A methionine on a helix near the target's C-terminus sat at the middle of the binding site, within reach of all three CDR loops of a nanobody. The target was an XRE family transcriptional regulator from Pseudomonadota. All structures and effects on binding described here were computed, and none was tested by experiment.

Target sequence: MANKLTIPAELPDENDLRAVLAYNMRLFRVNKGWSQEELARQCGLDRTYVSAIERKRWNIALSNIEKMANALGIPAYELLLPPQARLAMMSQNI

Starting nanobody: EVQLVESGGGLVQAGGSLRLSCAASGFTSVITITGWYRQAPGKQRVVVASIFYVGTTKYSNSVKGRFTISRDNAKNTVYLQMNSLKPEDTAVYYCAKRTFTPTTAGYSSETYWGQGTQVTVSS

Here is the predicted structure of the unmutated complex.
Amino acid sequence: MANKLTIPAELPDENDLRAVLAYNMRLFRVNKGWSQEELARQCGLDRTYVSAIERKRWNIALSNIEKMANALGIPAYELLLPPQARLAMMSQNI
Amino acid sequence: EVQLVESGGGLVQAGGSLRLSCAASGFTSVITITGWYRQAPGKQRVVVASIFYVGTTKYSNSVKGRFTISRDNAKNTVYLQMNSLKPEDTAVYYCAKRTFTPTTAGYSSETYWGQGTQVTVSS
């Protein structure tokens, strides 16, 4: 399930930062075609650690957010940006 | 090579129904908006309905309640169910897929278009 290359089915509570992070990590790694294992390899983190973050069971150090963002090729704030805000921006550009 | 192929257009009487299909191939991005647009003769192409990668949908006021956009991710296909068709729905219908890539400056996007399928609604 967590290693499947599918985007998250439901939007997170935008006020729940762990849920926002978990959603964005999965979205951006799937967009690259990456499993949790591949993301972990790319940013030098344990797969178990990546899995725990995606299951919203773990606080994450800012340095690890930076490592993941760098591996994904995105600004670090994108991992903390609620997907609802991203969708609103996309809707304005239709 | 990315490709969008529309099908399901045709001639139908007012009040009737049609279902359009848009089959996508070659796309790797999952951060996308897929939409149906239409262009009546002599007019600009306008959006009819959109479906976002998260499943959220949007409709123009002229088709709300009559048209439904949906998708089958296993088939990489998006549909437009058109009910209660009116002569003013007559147009070439285009599928479009907009892909998004986050960058340090915001988003980079690219829009891909199908060839179009004719829908003609007779009175």

Residues are numbered sequentially along each chain, without an antibody scheme. At the start that methionine, M90, was surrounded by binder I33, F52, Y53 and F100. CDR1 hydrogen-bonded to target N31, and CDR3 reached target F28, E78 and R86. Each trial made one or two swaps in the parent, the best binder up to that point.

Trial 1 combined F52Q and F100L. Binder F52 had rested against target L87, M90, S91 and I94, and binder F100 against M90. The variant was predicted to bind more loosely than the parent and was dropped. It could not be placed reliably on the target, so its contacts were unknown. Losing aromatic cover over a greasy helix was a plausible cause, though neither swap could be blamed alone.

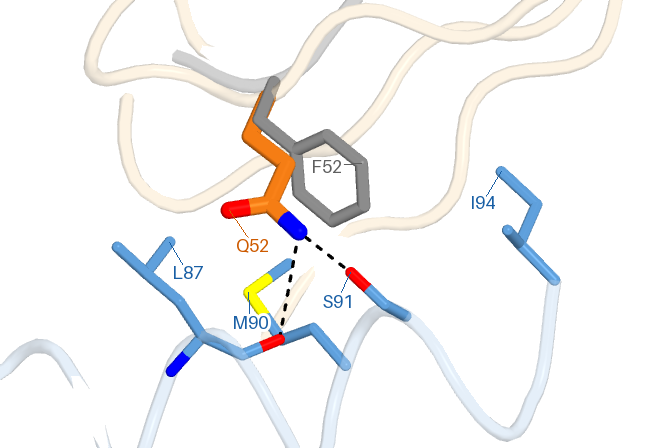
F52Q, with the old side chain in gray, the new one in orange, and target L87, M90, S91 and I94 in blue. In every panel, a dashed line is a polar contact in that particular model; the text follows the consensus of the predictions, so the two can differ.

Trial 2 made I33V in CDR1, where the isoleucine had touched target M90 and I94. With valine installed, the design was modelled as a roughly equivalent binder, and the parent stayed. The shorter side chain kept I94 but lost M90, which other binder residues probably covered well enough.

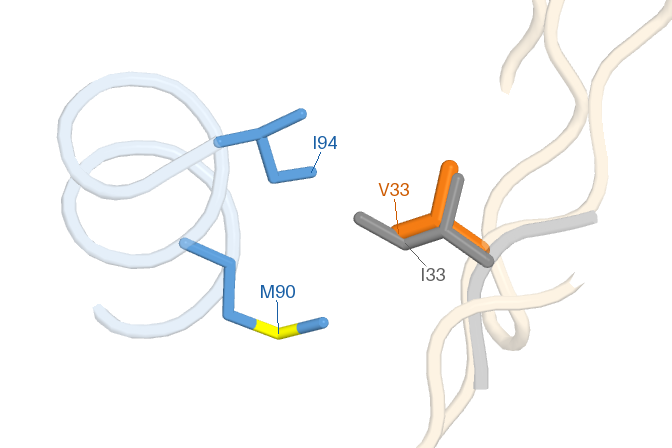
I33V beside target M90 and I94.

Trial 3 paired F52W with Y107F. Binder F52 had lain along the target's M90 helix, while Y107 had leaned on and hydrogen-bonded to target E78 and R86. Here the swaps kept predicted binding about steady and were not retained. W52 touched target L87, M90 and S91; F107 met R86 and M90 without the hydrogen bonds; and binder I33 lost M90. Gains and losses may have cancelled.

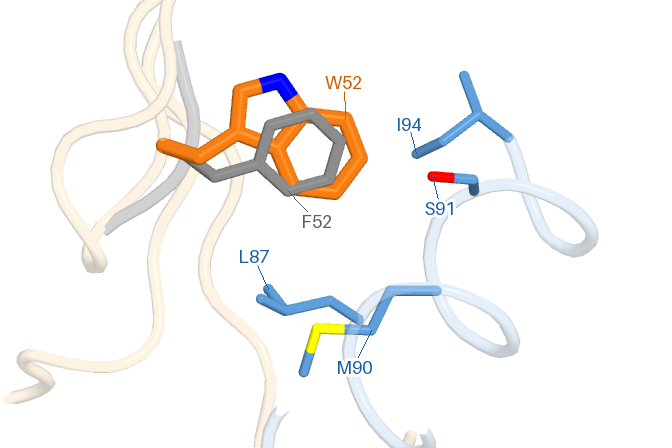
F52W beside target L87, M90, S91 and I94.

Trial 4 tried I31Y. Binder I31 had nestled against target L27, F28 and N31, its backbone hydrogen-bonded to N31. Swapped into the parent, tyrosine severely impaired computed binding and was rejected. No dependable bound arrangement emerged, but the ring was probably too bulky for the space isoleucine filled.

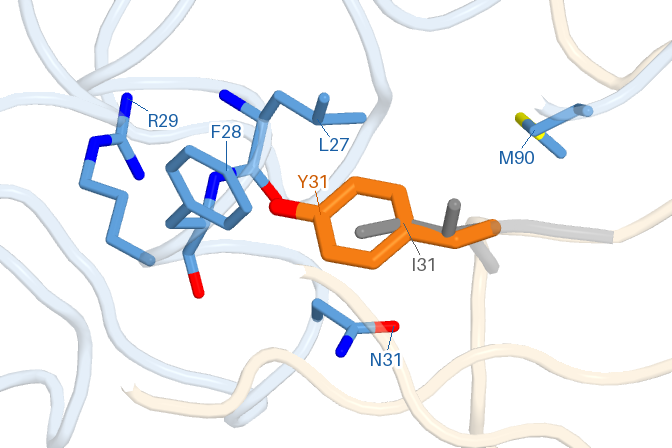
I31Y laid onto the parent's pose, with target L27, F28, N31 and M90.

Trial 5 made P102I in CDR3, where proline had contacted target F28 and I74. Provided isoleucine was present, the binder's hold was expected to tighten, and this design became the parent. I102 lay against target F28 and E78, and binder T104 took over I74, although hydrogen bonds from binder I31 to target N31 and from binder Y107 to target R86 disappeared. A larger hydrophobe without proline's backbone constraint may have seated the loop better.

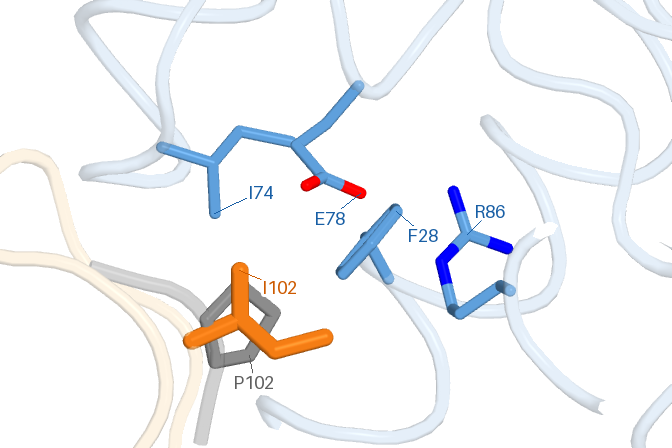
P102I among target F28, I74, E78 and R86.

Trial 6 tested T104S, at a threonine resting on target I74 and P75. The variant was predicted to bind much like the parent, which was kept. Serine only grazed target G73 and P75, suggesting that the threonine methyl contributed little.

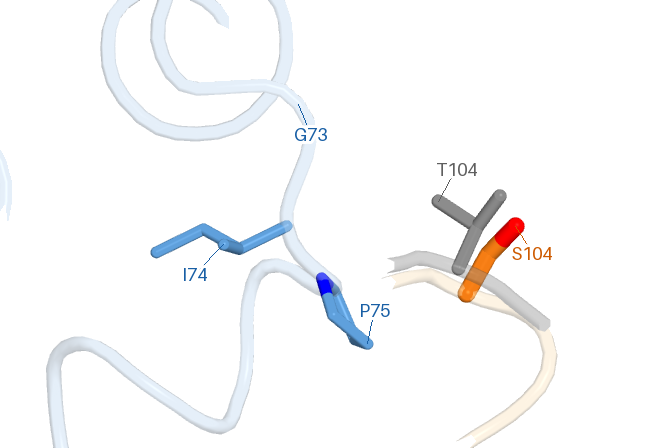
T104S next to target G73, I74 and P75.

Trial 7 introduced Y107L. The tyrosine had hydrogen-bonded to target E78 and touched E78, R86 and M89. With leucine installed, the design came out as a comparable binder in the prediction, so the parent stood. L107 made no lasting contact with the target, implying that the tyrosine's contacts had brought little net benefit.

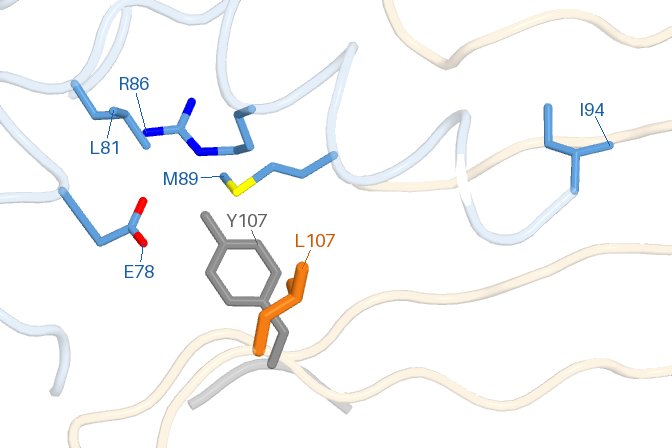
Y107L with target E78, R86 and M89.

Trial 8 made Y107R, replacing the same tyrosine beside target E78, R86 and M89. Here the swap raised predicted binding and was carried forward. R107 formed a salt bridge with target E78 and touched M89, while binder T104 gained a backbone-to-backbone hydrogen bond with target G73. The charge pairing, unavailable to tyrosine, phenylalanine or leucine, probably outweighed repulsion from nearby target R86.

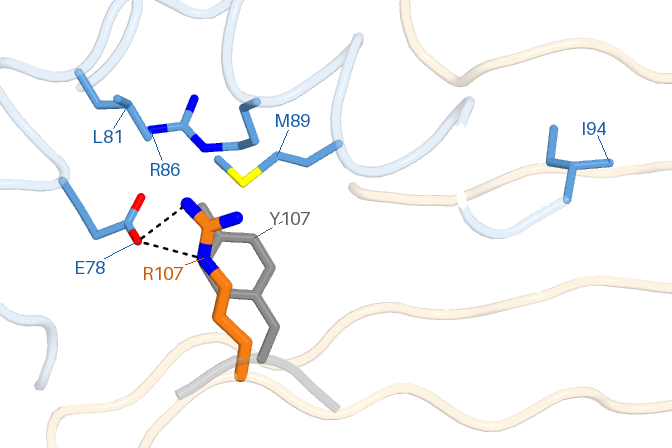
Y107R with target E78, R86 and M89.

Trial 9 tried F52Y in CDR2, where phenylalanine now touched target L87, S91 and I94. With tyrosine present, the modelled grip held about level, and the parent remained. Y52 kept L87 and hydrogen-bonded to S91, but both it and binder I33 lost I94. The polar gain may have offset the lost packing.

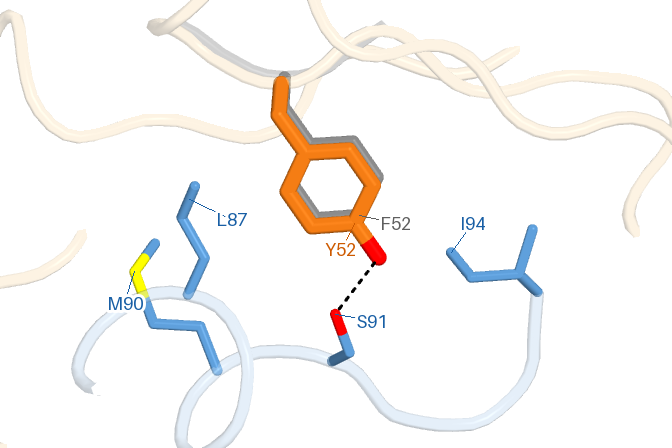
F52Y beside target L87, M90, S91 and I94.

Trial 10 made V30T. The binder's valine had packed against target I7, V30 and N31, with a backbone hydrogen bond to N31. The variant was predicted to bind more loosely and was discarded. Threonine kept that bond and added another to N31, but lost target I7 and V30. As the two side chains are similar in shape, nonpolar contact seemed worth more here than an extra hydrogen bond.

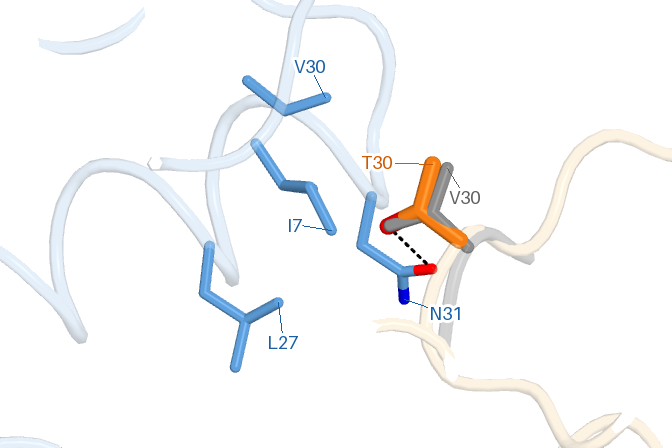
Binder swap V30T among target I7, L27, V30 and N31.

Trial 11 combined R98K and I102Y. Binder R98 had touched target N93 and hydrogen-bonded to its backbone, and I102 had contacted target F28 and E78. With both installed, the design was computed to be a superior binder and became the parent. K98 preserved the N93 contacts, while Y102 added target R86. Elsewhere, binder V47, K58 and F100 gained target I94, S91 and N93 respectively, binder I33 lost I94, and binder R107 no longer sat close to R86. The ring's broader reach was a plausible cause, but neither swap was tested alone.

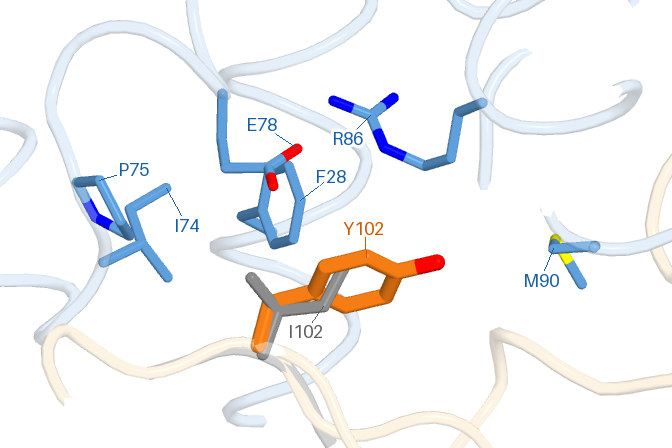
I102Y among target F28, I74, E78 and R86.

Trial 12 tested T104L. Threonine had touched target I74 and shared a backbone hydrogen bond with G73. Here leucine left predicted binding essentially steady and was not adopted. It kept the bond and spread across target G73, I74 and P75, so extra packing on this loop apparently earned little.

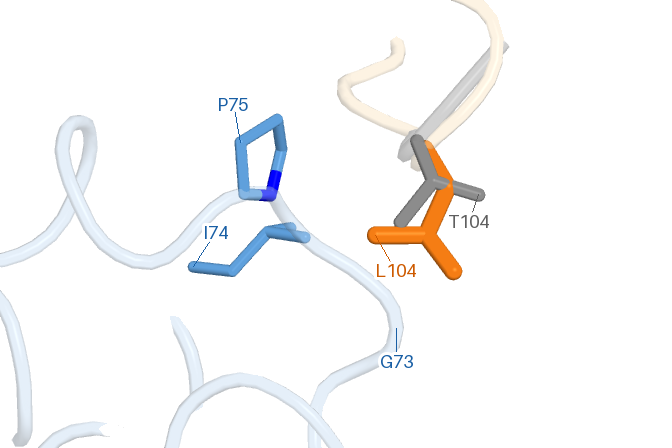
T104L next to target G73, I74 and P75.

Trial 13 made V54L in CDR2, where valine had sat against target L87. Swapped into the parent, leucine greatly impaired modelled binding and was rejected. It kept L87 and also reached target L11, so the contacts did not explain the drop. The longer side chain may have fitted poorly in a confined spot.

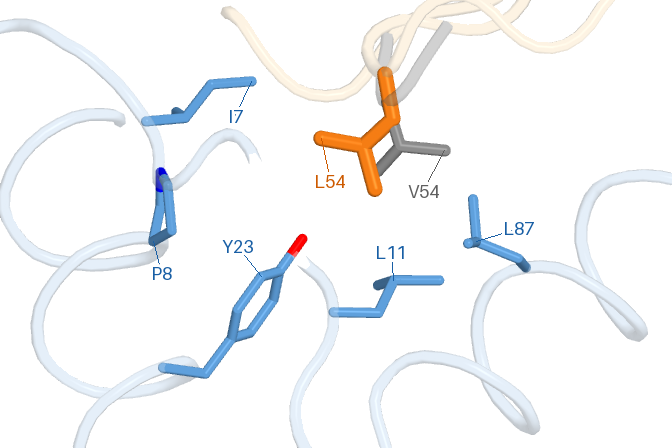
V54L among target I7, L11, Y23 and L87.

Trial 14 tried Y102F, removing the hydroxyl from a ring that lay on target F28, E78 and R86. With phenylalanine present, the binder's hold was expected to stay about the same, and the parent kept tyrosine. F102 retained those contacts and added target M89; binder I31 regained its backbone bond to target N31, and binder T104 reached target P75. The ring seemed to matter more than its hydroxyl.

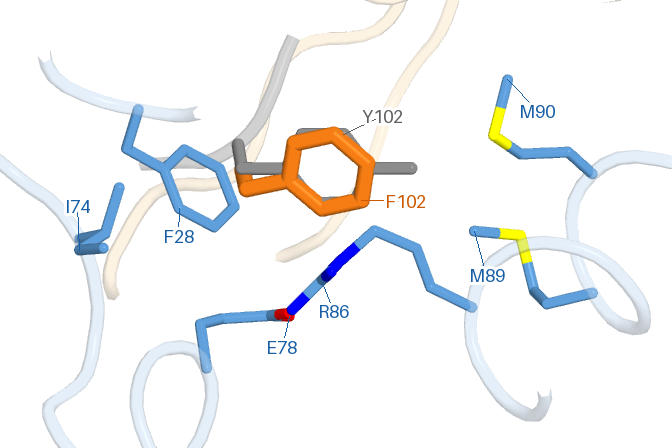
Y102F among target F28, E78, R86 and M89.

Trial 15 made F100G, at a CDR3 ring covering target M90 and N93. The variant was predicted to bind far more loosely and was dropped. Glycine scarcely reached M90, binder F52 and Y53 both lost M90, and F52 also lost target I94. The phenylalanine probably organized the cluster around the methionine, and glycine may also have slackened the loop.

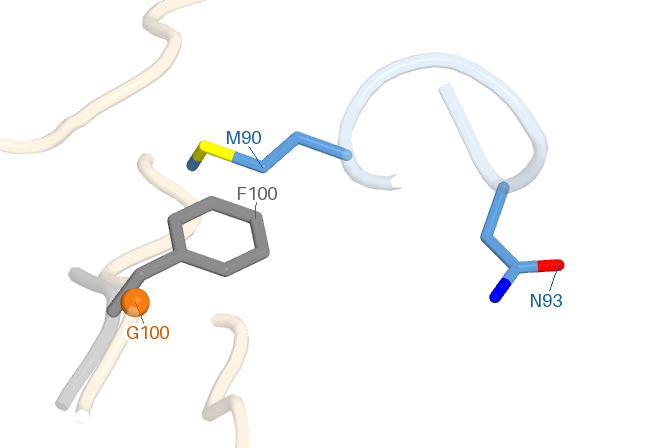
F100G beside target M90 and N93.

Trial 16 introduced Y102E, replacing the ring that spanned target F28, E78 and R86. With glutamate installed, the design was modelled as a far inferior binder and was set aside. E102 still touched F28 and E78 but put a negative charge next to the latter. Repulsion and the loss of nonpolar surface probably both contributed.

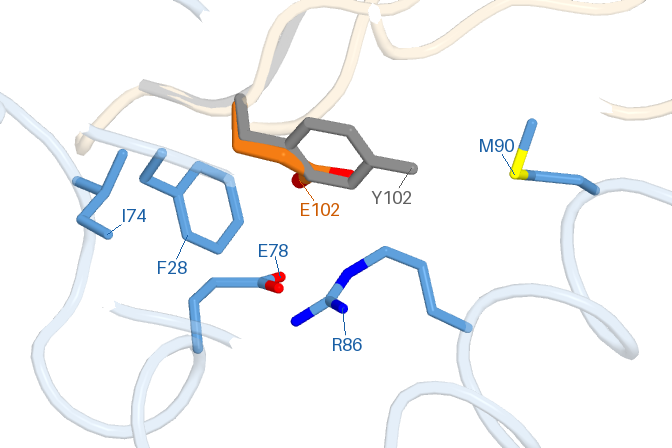
Y102E among target F28, I74, E78 and R86.

Trial 17 tested T104V, again at the threonine that met target I74 and the backbone of G73. Here valine kept computed binding about steady, leaving the parent in place. Both contacts survived, consistent with a position fairly indifferent to its side chain.

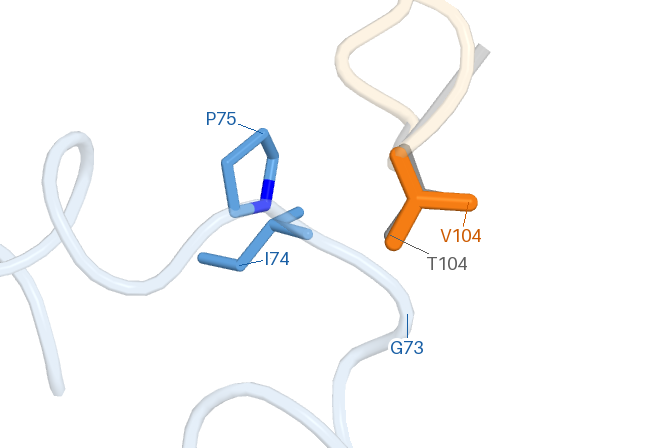
T104V next to target G73, I74 and P75.

The best design overall came from trial 11. It differed from the start by R98K, P102Y and Y107R, and was predicted to bind far better, with a confidently modelled interface.

Final nanobody: EVQLVESGGGLVQAGGSLRLSCAASGFTSVITITGWYRQAPGKQRVVVASIFYVGTTKYSNSVKGRFTISRDNAKNTVYLQMNSLKPEDTAVYYCAKKTFTYTTAGRSSETYWGQGTQVTVSS

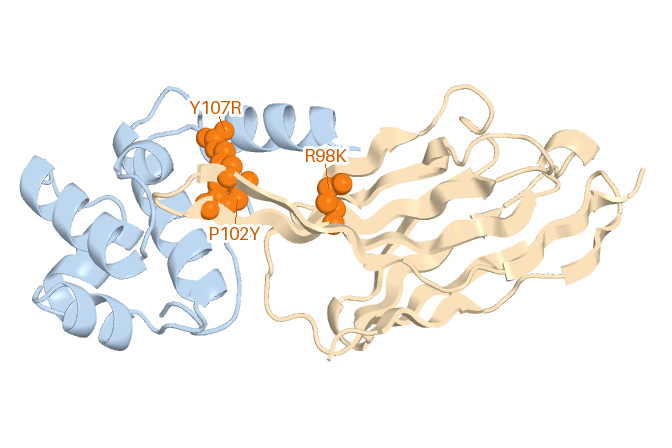
The final complex, with the target in pale blue, the binder in pale orange and the side chains that differ from the start as orange spheres.

The predictions favored a hydrophobic cluster around target M90, with binder F100 central to it and I31, I33, F52 and Y53 alongside. Binder position 52 accepted other aromatics, and position 33 accepted valine. Compact aliphatic side chains suited binder positions 30, 31 and 54, facing target I7, L27, F28 and L87, while CDR1 hydrogen-bonded to target N31. In CDR3, the best designs had tyrosine or phenylalanine at 102 over target F28, arginine at 107 paired with target E78, and lysine at 98 reaching the backbone of target N93; position 104 was permissive. The binder changes to avoid, by these predictions, were added polarity at 30, extra bulk at 31 or 54, loss of the ring at 100, and a negative charge at 102.